# Mutations in a nanobody designed against a PIN domain nuclease

The target was a PIN domain nuclease from a Gammaproteobacteria bacterium.

Target sequence: MKTVVIDTNALISFLTDRNPEQQDKIASLLQDAAELRITVLIHHHVLSEFVYVLDSIYEIPKTSINAMISDLAEMPGIEFISSLDVATLLSLWPESVADYGDAMIVSASLAVKGSVIATFDKNLRKSLSRLNLNTFKMS

Starting nanobody, numbered sequentially along the chain: QVQLVESGGGLVQAEGSLRLSCLVSGDVFVLIIMGWYRQAPGKQREFVARILLESFTKYADSVRGRFTISKDNSKKTLYLQMGSLQPEDTAVYYCRLAVREPYWGQGTQVTVSS

A model of the two together, with the target as the first chain:
Amino acid sequence: MKTVVIDTNALISFLTDRNPEQQDKIASLLQDAAELRITVLIHHHVLSEFVYVLDSIYEIPKTSINAMISDLAEMPGIEFISSLDVATLLSLWPESVADYGDAMIVSASLAVKGSVIATFDKNLRKSLSRLNLNTFKMS
Amino acid sequence: QVQLVESGGGLVQAEGSLRLSCLVSGDVFVLIIMGWYRQAPGKQREFVARILLESFTKYADSVRGRFTISKDNSKKTLYLQMGSLQPEDTAVYYCRLAVREPYWGQGTQVTVSS
Repeated sequence: MKTVVIDTNALISFLTDRNPEQQDKIASLLQDAAELRITVLIHHHVLSEFVYVLDSIYEIPKTSINAMISDLAEMPGIEFISSLDVATLLSLWPESVADYGDAMIVSASLAVKGSVIATFDKNLRKSLSRLNLNTFKMS
Repeated sequence: QVQLVESGGGLVQAEGSLRLSCLVSGDVFVLIIMGWYRQAPGKQREFVARILLESFTKYADSVRGRFTISKDNSKKTLYLQMGSLQPEDTAVYYCRLAVREPYWGQGTQVTVSS
């Protein structure tokens, strides 16, 4: 069974209508999790960025954001994680992974054997390739 | 294998109401993202409404305030409550389950007479 870590942009694309194609791909991933074919990990930092972006950028009411996260928390196959390996994080950021949030996600994935990252971000995918890390095939 | 079957269409006079249902069969426990689309004769299929997870709805501008999407996970059924119907709402209505490839129902005809 695959373990997949999603980044903030994937979560935003799922819970907004900004990109219907990306939304459908994440919905398929989450359907696989609900059927217990995969496990999806959501790092606490991803939630923090998600809340900030939806609240401050999209101006979505906090009660609606709470309901979104609550619905996710009830889904089979979704797990929230809070791992922090400062040494690994700082060894990645900023030299190997320029974005701090992305470096947090990579660090979290490295702490889970066999996990892969699902992302639409081309820069993150390039960073993963340079690090010889696999990405989850979304399609 | 997943199958979607729409029902509840028919002929209704303007300002009338209809409730469409979409029954989901197969190995699906959670209805993650589902929606309604419609296709009028000679037009492309267009978005009507979708529900994401349990509570997050979106509507096309043309139906906002008149249509309500909902679902019942225990019955594996998606609903579309259509009120204040107008002749422009005449179309075949399709249920869609959002996965890697789309699952569509066969459609149910809604005809609104003036």

The structures and binding outcomes described here were all predicted by computation, not measured.

## Trial 1: R50→E and L53→Y

Mutating R50→E and L53→Y in CDR2 gave a poorer predicted binder than the starting design. R50 had formed a salt bridge with target D17, and L53 had rested against target F14 and D71. The variant could not be placed reliably on the target. Repulsion between glutamate and D17 was plausible, but the tyrosine may also have contributed.

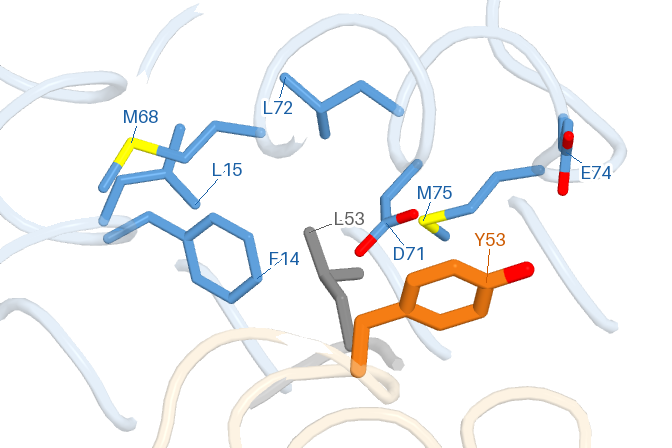
L53→Y laid onto the earlier design's pose near target F14, D71 and L72, with the old side chain gray, the new one orange and target residues blue. Here and below, any dashes link polar atoms that lie close in one sampled model; the text follows the consensus of the predictions, so the two can differ.

## Trial 2: R96→V

With R96→V in CDR3, the nanobody was a poorer predicted binder. Arginine had paired with target D24, which short, uncharged valine cannot do. No dependable binding mode emerged, suggesting that this salt bridge helped anchor the complex.

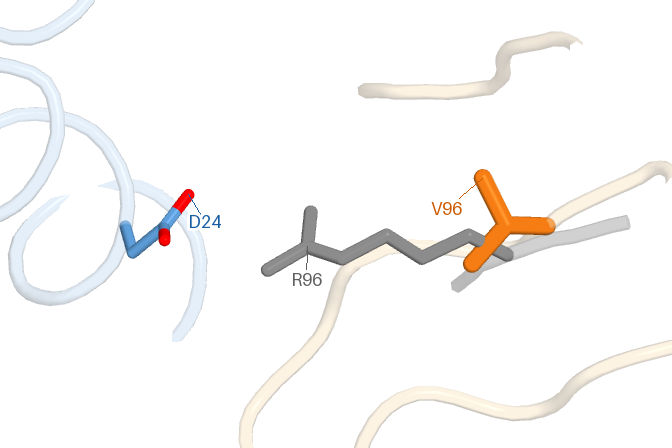
R96→V beside target D24.

## Trial 3: I33→L and K58→R

I33→L in CDR1 and K58→R in CDR2 produced a better predicted binder, which became the working design. Leucine lay against target Q23 and A27 as isoleucine had, and arginine preserved the salt bridge to target D17. Binder I32 gained a backbone hydrogen bond to target Q31, while binder E54 lost one to target D71. These small shifts did not clearly explain the gain or assign it to either mutation.

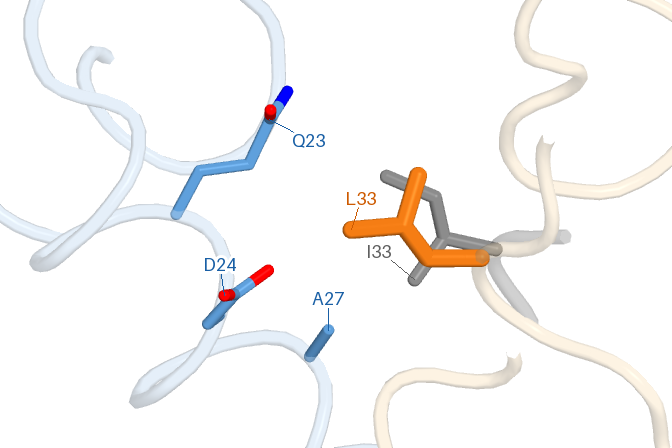
I33→L with target Q23, D24 and A27.

## Trial 4: S55→P and R96→Y

A far poorer predicted binder resulted from S55→P in CDR2 and R96→Y in CDR3, and its position on the target was uncertain. Tyrosine, like valine before it, lacked the charge to pair with target D24. S55 had no persistent contact in the working design, though proline may have distorted its loop.

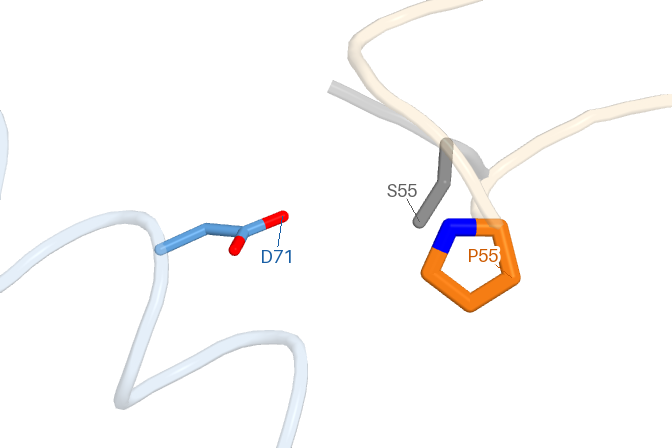
S55→P laid onto the earlier design's pose near target D71.

## Trial 5: V99→F

V99→F in CDR3 made a better predicted binder and was carried forward. Valine had only grazed target S28 and Q31, whereas phenylalanine lay against these and D32, its broad ring apparently covering more of the helix. CDR1 also engaged further: the backbones of binder D27 and F29 formed hydrogen bonds to target R37 and E35, respectively, and binder I32 reached target L30.

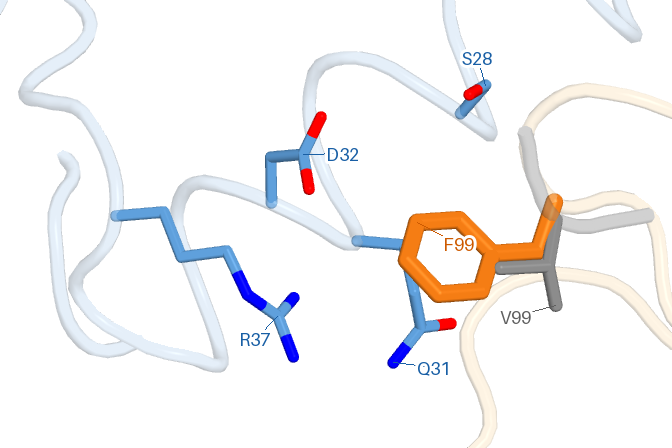
V99→F with target S28, Q31, D32 and R37.

## Trial 6: R50→K and R58→K

The CDR2 pair R50→K and R58→K yielded a better predicted binder and entered the working design. The lysines kept their salt bridges to target D17, while K50 added a hydrogen bond to target Q23 and K58 one to the backbone of target L15. Binder E54 and S55 gained hydrogen bonds to target D71, although binder I32 and L52 lost touch with target A27 and L15, respectively. Slimmer cations may have fitted better around D17, but neither was tested alone.

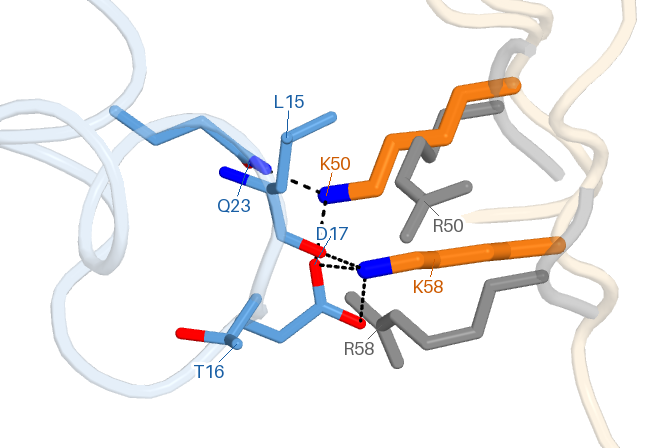
R58→K and R50→K with target L15, T16, D17 and Q23.

## Trial 7: V28→H and F29→N

Introducing V28→H and F29→N into CDR1 left a poorer predicted binder. Position 28 was peripheral with either side chain. F29 had leaned on target E35 and bonded to it through the backbone, whereas asparagine scarcely reached it. Binder V30 also lost its backbone hydrogen bond to E35, suggesting that the loop had loosened.

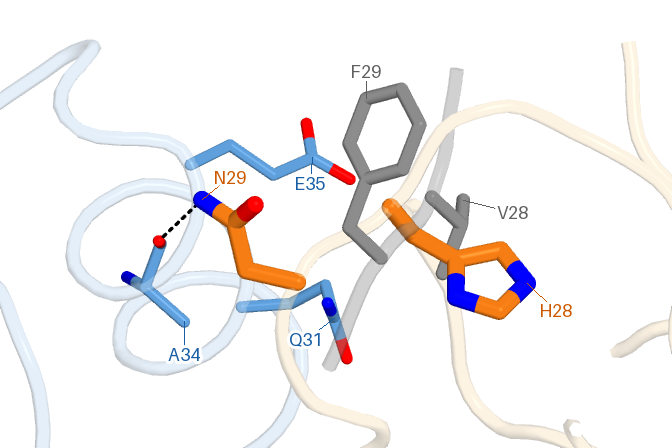
V28→H and F29→N near target Q31, A34 and E35.

## Trial 8: L52→F

The CDR2 mutant L52→F was a poorer predicted binder. Phenylalanine retained leucine's contact with target F14 and extended to target Q23, but binder K58 lost its hydrogen bond to the target L15 backbone. The ring may have shifted its neighbours at a cost that the added contact did not repay.

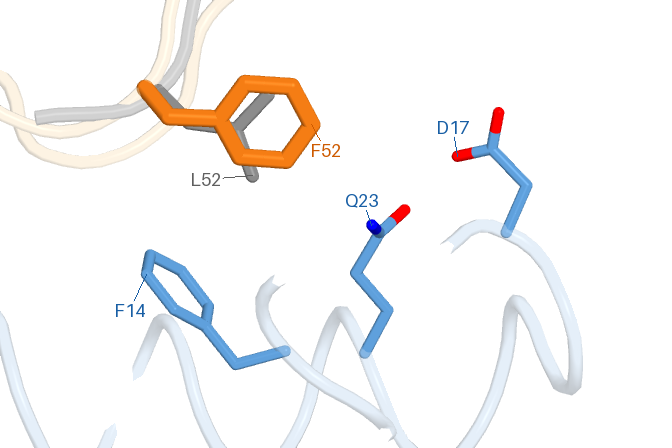
L52→F with target F14, D17 and Q23.

## Trial 9: L33→H and K50→L

Combining L33→H in CDR1 with K50→L in CDR2 gave a much poorer predicted binder. Histidine still met target Q23 and A27, but leucine made no lasting contact, forfeiting lysine's salt bridge to target D17 and hydrogen bond to Q23. Binder K58's bond to target L15 also disappeared. The missing charge was a likely cause, consistent with trial 1, though a penalty from histidine could not be excluded.

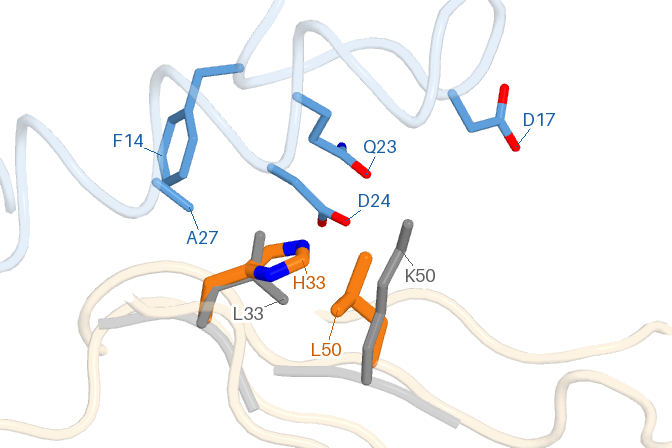
L33→H and K50→L with target F14, D17, Q23 and A27.

## Trial 10: L52→T and A98→H

L52→T in CDR2 and A98→H in CDR3 made a poorer predicted binder. Threonine still touched target F14, and histidine, like alanine, touched target D24. However, hydrogen bonds from binder I32 to target Q31 and from binder K58 to target L15 were lost. Alongside trial 8, this hinted that leucine's shape suited position 52, although histidine's effect was not separated.

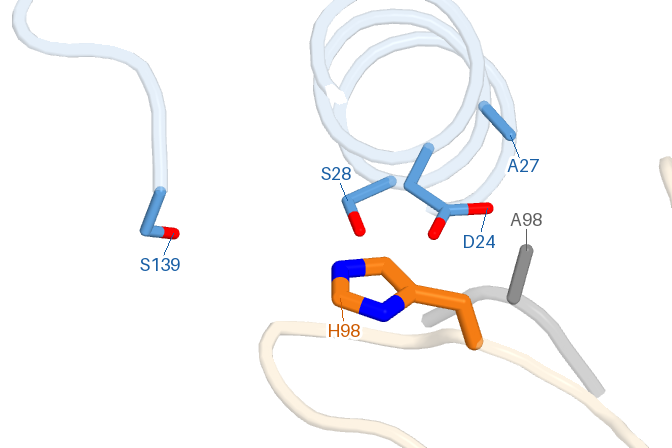
A98→H with target D24, A27 and S28.

## Trial 11: F29→L and I32→P

After F29→L and I32→P in CDR1, the nanobody was a markedly poorer predicted binder. I32 had nestled among target F14, L30, Q31, A34 and M75. Proline reached only L30 and Q31 and, having no amide hydrogen, could not donate a backbone hydrogen bond. L29 merely brushed target E35, and the backbone bonds from binder positions 29 and 30 to E35 vanished. Either mutation could have unseated the loop.

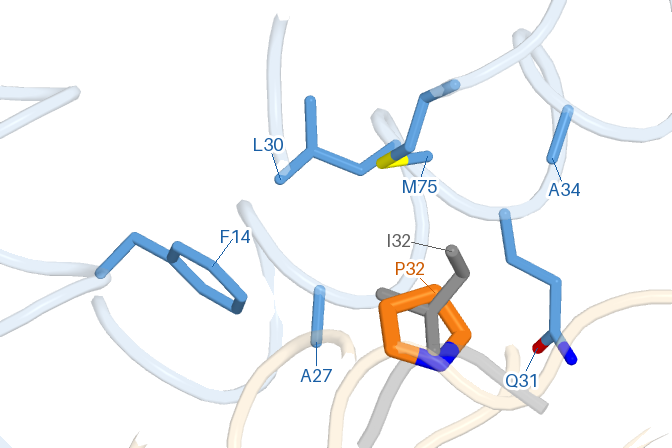
I32→P with target F14, L30, Q31, A34 and M75.

## Trial 12: V28→I and F99→V

A poorer predicted binder came from V28→I in CDR1 and F99→V in CDR3. Isoleucine stayed as marginal as valine had been, while V99 kept target Q31 but gave up S28 and D32. Binder F29 and V30 lost their hold on target E35. This largely mirrored trial 5, suggesting that the ring at 99 also helped seat CDR1.

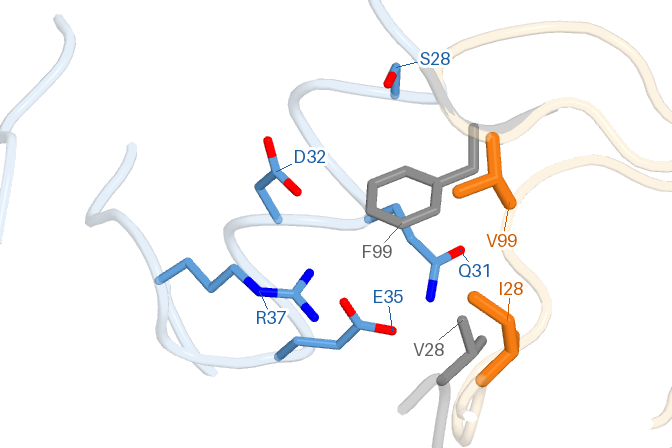
F99→V and V28→I with target S28, Q31, D32 and E35.

## Trial 13: E101→G

E101→G in CDR3 gave a better predicted binder and became the working design. Neither residue touched the target consistently, so contacts did not explain the gain. Glycine may have relaxed the loop, or removing a negative charge may have eased the approach to an acidic surface.

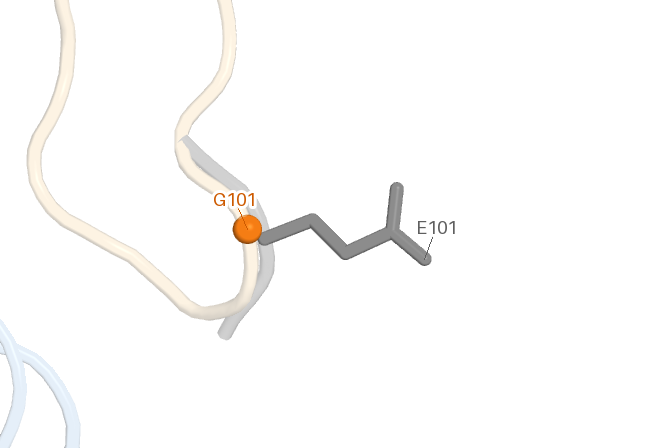
E101→G, with no target residue close enough to be drawn.

## Trial 14: F56→W and F99→N

The variant bearing F56→W in CDR2 and F99→N in CDR3 was a poorer predicted binder. F56 had covered target A67 and M68. Tryptophan kept M68, exchanged A67 for I60 and S64, and hydrogen-bonded to the target L15 backbone. Asparagine bonded to target Q31 but abandoned S28 and D32, while binder V30 and I32 lost backbone bonds to target E35 and Q31, respectively. Shrinking residue 99 again coincided with a looser CDR1, leaving tryptophan's own effect unresolved.

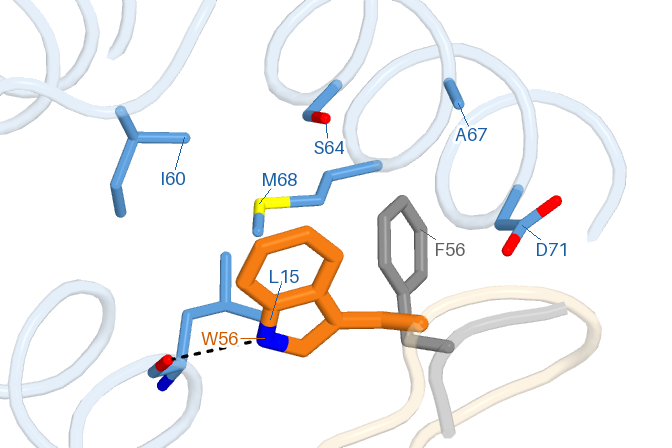
F56→W with target L15, I60, S64, A67 and M68.

## Trial 15: V30→R

On its own, V30→R in CDR1 produced a far poorer predicted binder. Arginine kept valine's contact with target A34 and backbone bond to Q31, and reached P76, but lost the bond to E35. Binder I32 also parted from target A34, and binder F99 from target D32. The long side chain probably disturbed a close fit, despite the nearby acidic residues.

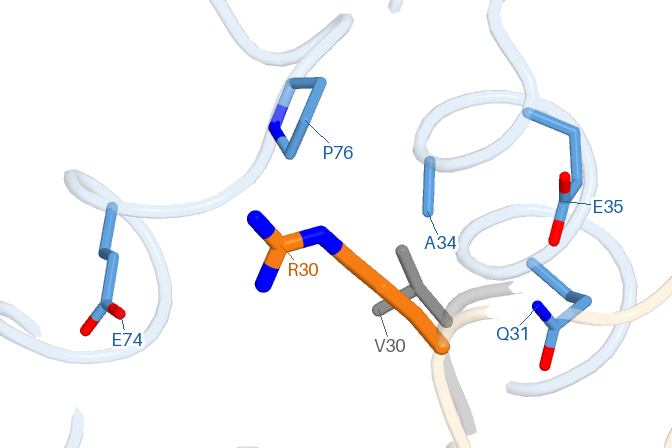
V30→R with target Q31, A34, E35 and P76.

## The final design and the target's preferences

The best design, reached in trial 13, carried I33→L, R50→K, V99→F and E101→G, with position 58 restored to lysine. It was a far better predicted binder than the start, with a confidently modelled interface.

Final sequence: QVQLVESGGGLVQAEGSLRLSCLVSGDVFVLILMGWYRQAPGKQREFVAKILLESFTKYADSVRGRFTISKDNSKKTLYLQMGSLQPEDTAVYYCRLAFRGPYWGQGTQVTVSS

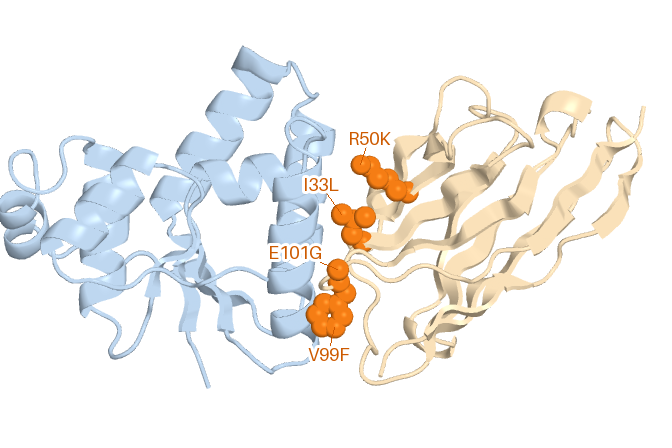
The whole final complex, with the target pale blue, the binder pale orange and side chains that differ from the start as orange spheres.

The predictions favored positive side chains facing the target's aspartates: lysines at binder positions 50 and 58 for D17, and arginine at 96 for D24. In CDR1 they favored F29, compact V30 and hydrophobic I32, with backbones bonded to target Q31 and E35, and L33 against target Q23 and A27. In CDR2, L52 and L53 met target F14, F56 covered target A67 and M68, and E54 and S55 bonded to target D71. CDR3 fared best with an aromatic ring at 99, across target S28, Q31 and D32, and glycine at 101.

Single mutations argued against valine at 96, an aromatic ring at 52 and arginine at 30. Paired mutations argued, less conclusively, against losing the positive charge at 50, shrinking residue 29 or 99, and placing proline at 32 or 55.